Interviewer: The starting design is a nanobody against the mRNA interferase MqsR.

The target sequence: MEKGTPHCKLPALKALVHAGQVRATYSALSGAAALGLDFSAMVEIVLALTPRDFHKSMTTHADHRIWQDVYCPVTAMGAVYLKLTVLDGVLIVSFKEL

The starting nanobody: QLQLVESGGGLVQPGGSLRLSCEASGSTSNILLTAWYRQAPGKQRELVAWILRSGRIDYADSVKGRFTISRDNAKNTVYLQMNSLRPEDTAIYYCAATKLSYSTASLHWGKGTPVTVSS

How does it sit on the target?

Designer: All structures and binding effects here are computed predictions, not laboratory measurements. Numbering is sequential along each chain, without an antibody scheme.

The binder's Leu33, Leu47 and Trp50 gather around His18, on a target helix. Leu32 in CDR1, much of CDR2 and Leu100 in CDR3 meet the helical stretch from target Phe39 to Leu47. CDR3 also pairs with a target strand, through backbone hydrogen bonds from Ser103 to target Ala24 and from Ala105 to target Val22.

Interviewer: Arg56 in CDR2 hydrogen-bonds to the backbone of target Leu47, but lies near the like charge of target Lys14. Would swapping the parent sequence for the R56L mutant improve the design?

Designer: No, it is a predicted setback. Leucine finds no lasting contact with the target. Losing the hydrogen bond probably costs more than removing the repulsion gains.

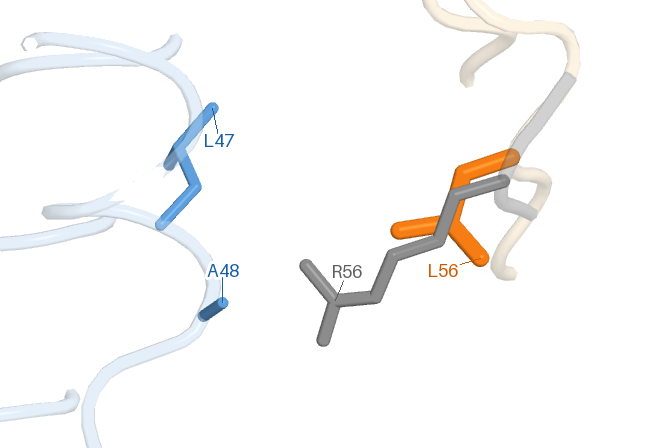
R56L near target Leu47 and Ala48, with the old side chain in gray, the new one in orange and target residues in blue. These views use one predicted model apiece and draw its polar contacts as dashes; the text counts only contacts that most of the models share.

Interviewer: Binder Leu32 rests against target Val43 and Glu44. How does predicted affinity change with L32H?

Designer: Predicted affinity falls. Histidine instead touches target Ser40 and hydrogen-bonds to it, while binder Leu100 picks up target Val43. The polar contact seems a poor exchange for leucine's nonpolar fit against the helix.

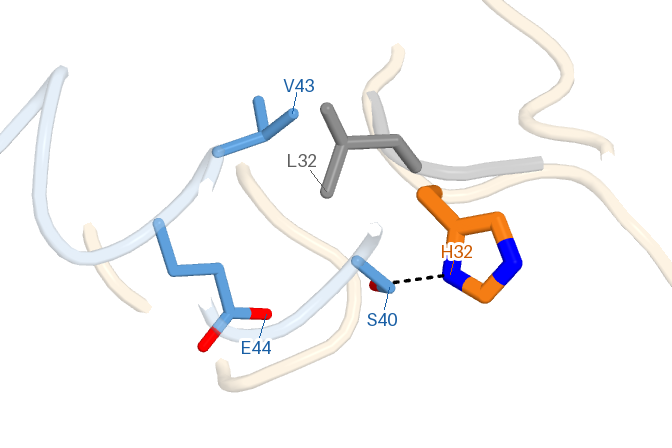
L32H beside target Ser40, Val43 and Glu44.

Interviewer: Its CDR1 neighbour Leu33 lies against target His18. Is L33H affinity-enhancing, affinity-reducing or affinity-neutral in the predictions?

Designer: It is modelled as affinity-reducing. The new histidine keeps the contact with target His18 and adds a hydrogen bond, and binder Ser103 gains target Leu29. These contacts don't explain the decline.

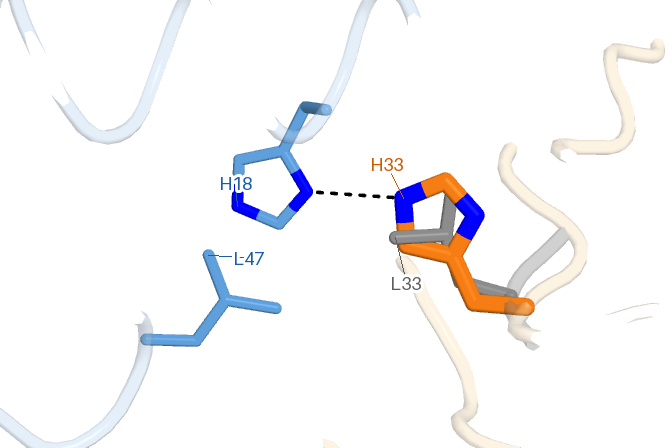
L33H with target His18 and Leu47.

Interviewer: Thr98 in CDR3 hydrogen-bonds to the backbone of target His18. Is the binder improved by T98S?

Designer: It appears not; predicted binding worsens sharply, and the nanobody can no longer be placed reliably on the target. Serine retains the hydroxyl but lacks threonine's methyl group, which suggests that the branched shape matters here.

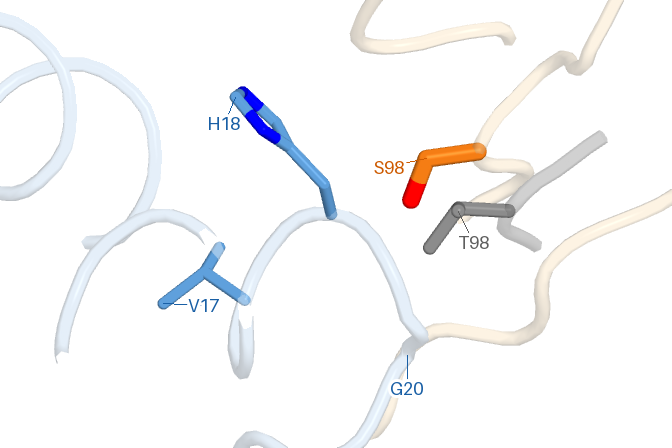
T98S with target Val17, His18 and Gly20.

Interviewer: Back at binder Leu32, against target Val43 and Glu44, is L32D expected to reinforce the interaction?

Designer: No, it is expected to undermine it badly. No dependable binding arrangement emerges. A short, charged aspartate would cover Val43 poorly and could repel Glu44.

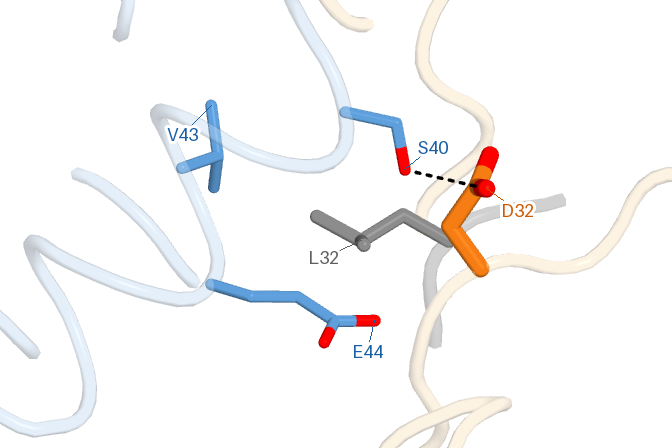
L32D near target Ser40, Val43 and Glu44.

Interviewer: The parent sequence is still the starting design. T98V removes the hydroxyl from the residue that bonds to the backbone of target His18. Which way does predicted binding move?

Designer: Upward, and this mutant becomes the parent sequence. Val98 nestles against target Gly20. Binder Tyr37 now hydrogen-bonds to the His18 backbone, and binder Ser54 gains a backbone hydrogen bond with target Glu44. Valine has threonine's shape with a methyl replacing the hydroxyl. Taken with the serine result, that implies the site values branched, nonpolar bulk above a hydroxyl.

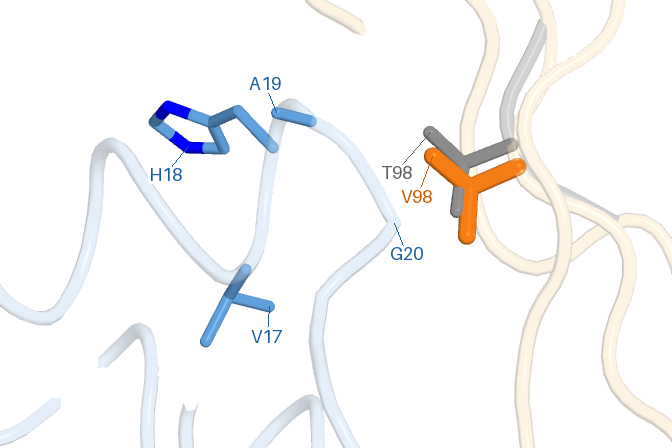
T98V beside target Val17, His18, Ala19 and Gly20.

Interviewer: In this parent sequence, binder Arg56 leans on target Ala48. Would switching to the R56L mutant be an improvement here?

Designer: No, the prediction is a setback. Leucine again makes no stable contact, and binder Ser54 loses its backbone hydrogen bond with target Glu44. Arginine's reach and polar tip probably help hold CDR2 against the helix.

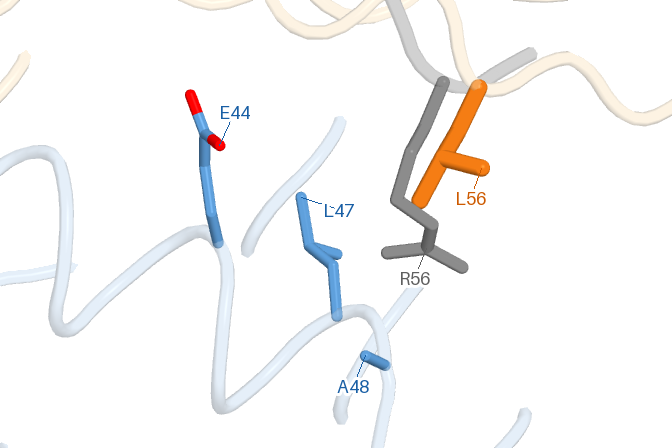
R56L with target Glu44, Leu47 and Ala48.

Interviewer: Binder Leu52 touches target Glu44 and Leu47, Ser103 pairs with target Ala24, and Thr104 only grazes target Val22, Arg23 and Phe39. Describe the change in predicted affinity from L52R, S103F and T104W together.

Designer: Predicted affinity falls steeply, and the nanobody sits differently. Arg52 hydrogen-bonds to target Gln21 and the Ala19 backbone, Phe103 makes backbone hydrogen bonds with target Lys3 and His7, and Trp104 meets target Lys9. The original arrangement may not accommodate three larger side chains, but no single substitution can be blamed.

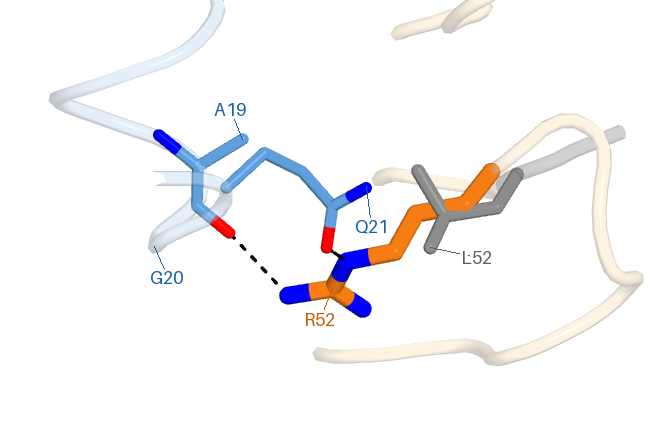
L52R near target Ala19, Gly20 and Gln21, with the old binder laid onto the new pose.

Interviewer: How would you categorise L33E, which puts an acid where binder Leu33 meets target His18?

Designer: As affinity-neutral in the predictions, so leucine stays. Glutamate still lies against His18 and also hydrogen-bonds to it. That bond may roughly repay the cost of partly burying a charge in this setting.

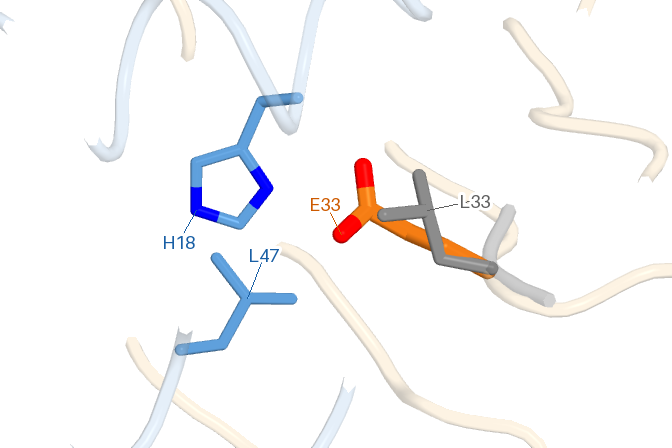
L33E beside target His18 and Leu47.

Interviewer: Tyr102 in CDR3 rests on target Leu29. Does Y102F improve the binder?

Designer: It appears not; predicted binding is about the same. Phenylalanine keeps Leu29 and also touches target Tyr26. The tyrosine hydroxyl seems dispensable, but the parent sequence is unchanged.

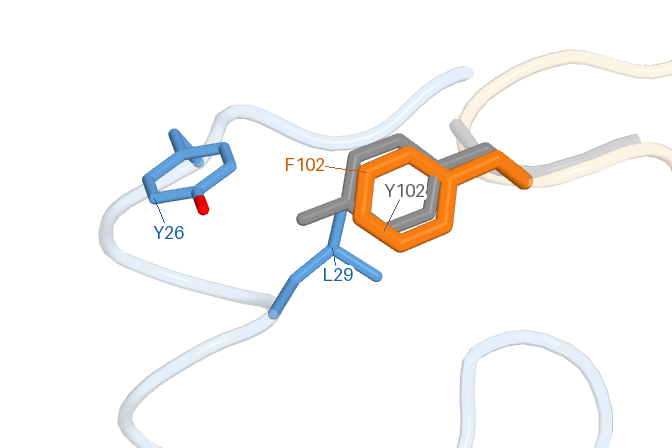
Y102F with target Tyr26 and Leu29.

Interviewer: Binder Leu32 currently contacts target Ser40 and Val43, Leu100 contacts target Phe39 and Ser40, and Tyr102 has target Leu29. Are L32I, L100V and Y102R together expected to reinforce the interaction?

Designer: No, they are expected to leave it as is, and they aren't kept. Ile32 spans target Ser40, Val43 and Glu44, Val100 retains Phe39, and Arg102 only brushes Leu29 and Phe39. Binder Ser103 gains contact with Leu29. The two conservative substitutions probably preserve enough nonpolar cover, though gains and losses could be cancelling.

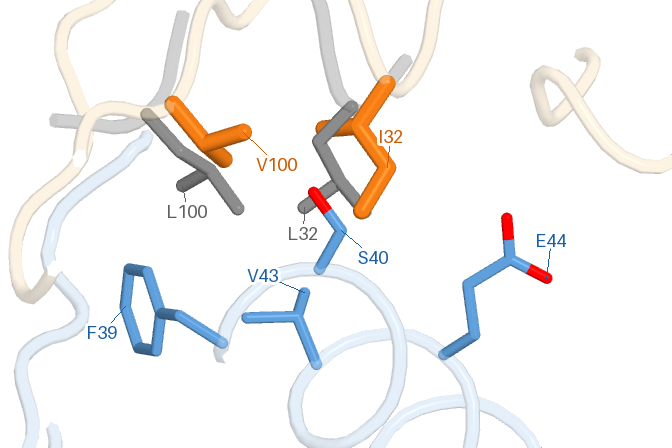
L32I and L100V against target Phe39, Ser40, Val43 and Glu44.

Interviewer: L52A shortens the CDR2 leucine that lies on target Glu44 and Leu47. Which direction does modelled binding take?

Designer: It stays flat, and leucine is retained. Alanine hardly reaches Glu44, while binder Val98 gains contact with target His18. Leucine's packing at this position apparently contributes little, or is easily compensated.

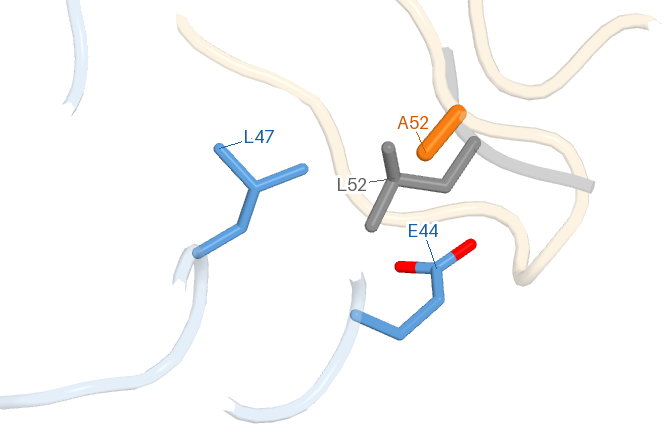
L52A near target Glu44 and Leu47.

Interviewer: Take that same Leu52, along with Ser103, paired with target Ala24, and Leu107, on target Ala19. Would a mutant carrying L52Y, S103V and L107M improve on the parent sequence?

Designer: No, it is computed to be a setback. Tyr52 keeps leucine's contacts and hydrogen-bonds to target His18, Val103 keeps the backbone pairing and adds target Tyr26, and Met107 stays on Ala19. Binder Arg56, however, loses target Ala48. That loss might contribute, but the three substitutions can't be separated.

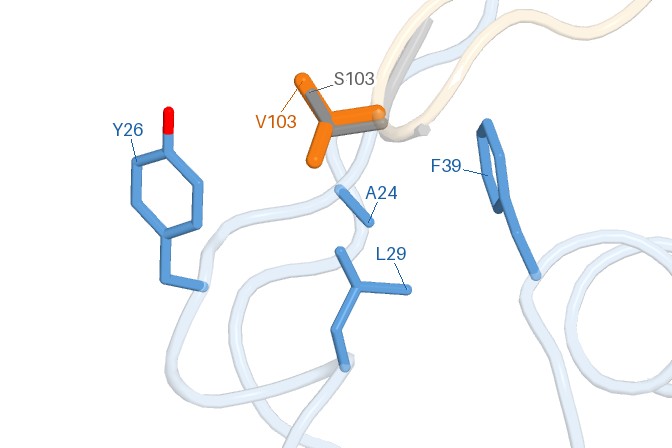
S103V with target Ala24, Tyr26, Leu29 and Phe39.

Interviewer: Binder Thr104 makes only glancing contact with target Val22, Arg23 and Phe39. What happens to predicted affinity with T104Y?

Designer: Predicted affinity rises, and T104Y joins T98V in the parent sequence. Tyrosine lies against target Arg23, plausibly because its ring offers the long arginine side chain a broad surface.

Other contacts shift too. Binder Leu32 reaches target Leu47, Leu100 reaches target Val43, and Arg53 forms a salt bridge with target Glu44. Meanwhile target His18 loses its hydrogen bonds with binder Tyr37 and Trp50 and its contact with binder Leu47. The gain may therefore reflect this wider adjustment as well.

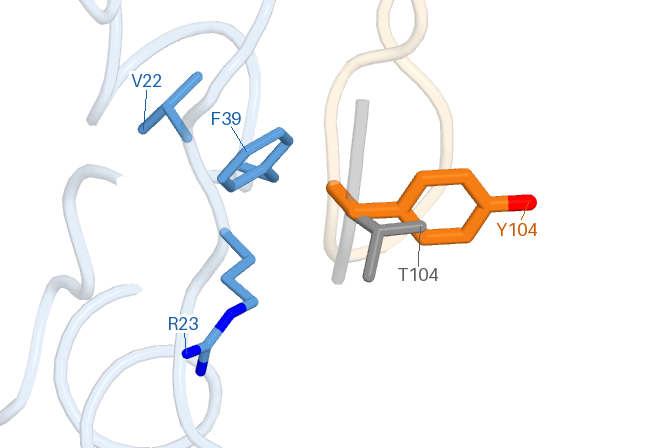
T104Y beside target Val22, Arg23 and Phe39.

Interviewer: Binder Leu33 still lies against target His18. Which category does L33E fall into with Tyr104 present?

Designer: It is predicted to be strongly affinity-reducing. Glutamate touches and hydrogen-bonds to His18 as before, but the contacts that binder Leu32, Arg53 and Leu100 gained with Tyr104 disappear. Instead, Leu32 meets target Glu44, Leu52 meets target Leu47, and the binder's own Leu47 returns to His18. Glutamate may disturb the arrangement that Tyr104 favors, which would explain how a previously neutral substitution becomes costly.

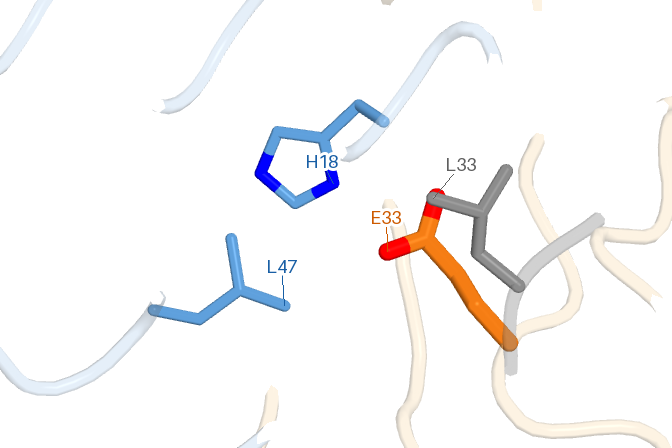
L33E with target His18 and Leu47.

Interviewer: In the parent sequence, Leu32 touches target Val43 and Leu47, Leu33 touches target His18, and Ser101 skims target Phe39. Is the binder improved by combining L32F, L33E and S101Y?

Designer: It appears so in the predictions, and all three enter the parent sequence. Phe32 covers target Val43, Glu44 and Leu47, Glu33 touches and hydrogen-bonds to His18, and Tyr101 still only skims Phe39. Binder Leu47 regains His18, Leu52 regains target Leu47, and Ser54 hydrogen-bonds to Glu44. Binder Arg53 loses its bonds to target Ser40 and Glu44, and Tyr104 comes off target Arg23.

The larger nonpolar ring at position 32 may maintain contact with the helix in an arrangement that suits Glu33. Still, the credit belongs to the combination, since L33E alone is predicted to harm the same parent sequence.

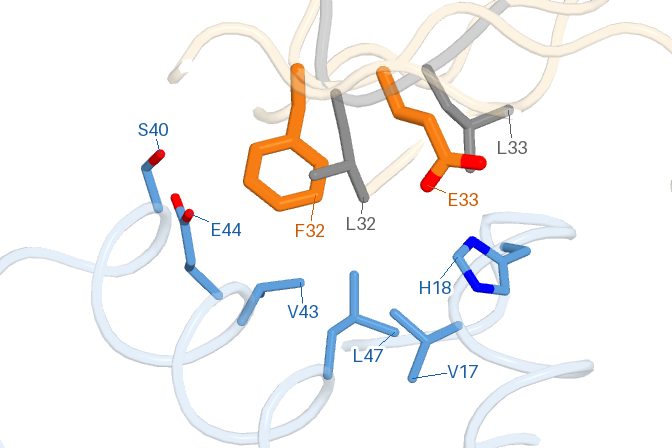
L32F and L33E among target Val17, His18, Ser40, Val43, Glu44 and Leu47.

Interviewer: Leu107 in CDR3 sits on target Ala19. Is L107V expected to reinforce the interaction?

Designer: No, it is expected to leave it as is, so leucine remains. Valine also reaches Ala19, suggesting that a smaller nonpolar side chain is enough to cover that alanine.

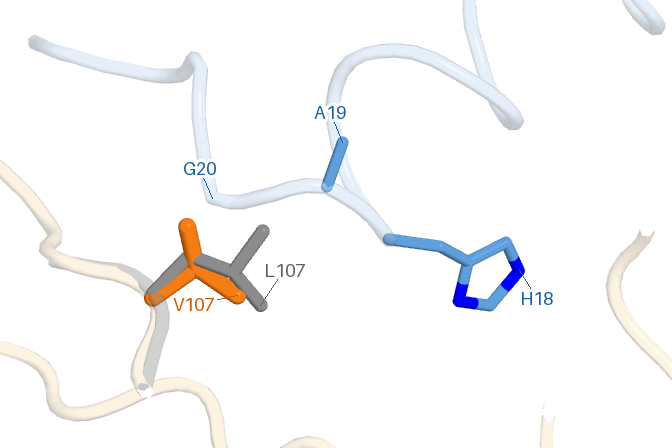
L107V near target His18, Ala19 and Gly20.

Interviewer: Ser54 in CDR2 hydrogen-bonds to target Glu44. Where does predicted binding move with S54K?

Designer: Nowhere; it stays about level, and serine is kept. Despite its opposite charge, lysine scarcely contacts Glu44. Binder Arg56 already forms a salt bridge with that glutamate in the parent sequence, so another positive charge may have little to add.

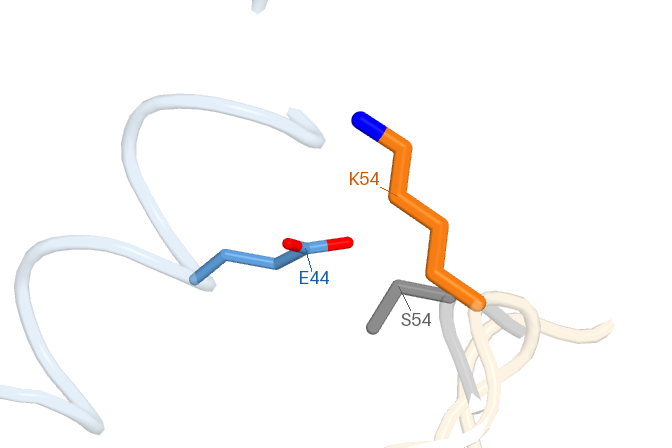
S54K beside target Glu44.

Interviewer: Which design ranks highest overall?

Designer: The mutant carrying L32F, L33E, T98V, S101Y and T104Y. It is predicted to bind far better than the starting design, and its interface is modelled with confidence.

Its sequence: QLQLVESGGGLVQPGGSLRLSCEASGSTSNIFETAWYRQAPGKQRELVAWILRSGRIDYADSVKGRFTISRDNAKNTVYLQMNSLRPEDTAIYYCAAVKLYYSYASLHWGKGTPVTVSS

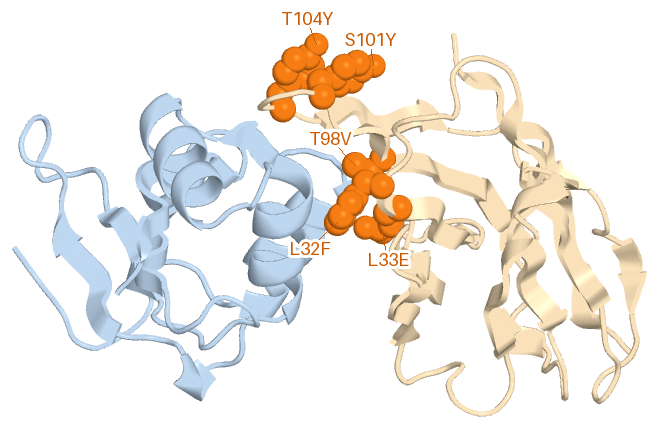
The whole final complex, with the target in pale blue, the binder in pale orange and the side chains that differ from the start as orange spheres.

Interviewer: What does this target want from a binder?

Designer: The predictions favor nonpolar cover at two main places: a branched valine at binder position 98 against target Gly20, and a hydrophobic side chain at position 32 on the helix around target Val43. They also favor Arg56, which in the best design reaches target Glu44, Leu47 and Ala48. Tyrosine is preferred to threonine at 104, although its contact with target Arg23 doesn't persist.

The best design also keeps CDR3's backbone paired with target Val22 and Ala24, Leu100 against target Phe39, and binder positions 33, 47 and 50 around target His18. At 33, leucine serves, while glutamate is part of a gain only alongside Phe32 and Tyr101. Binder positions 52, 54, 102 and 107 each tolerate the single substitution tried there.

The predictions argue against histidine or aspartate at 32, histidine at 33, leucine at 56, serine at 98, and enlarging 52, 103 and 104 all at once. An added hydrogen bond is no assurance of better predicted binding, and a substitution needs judging afresh whenever the parent sequence changes.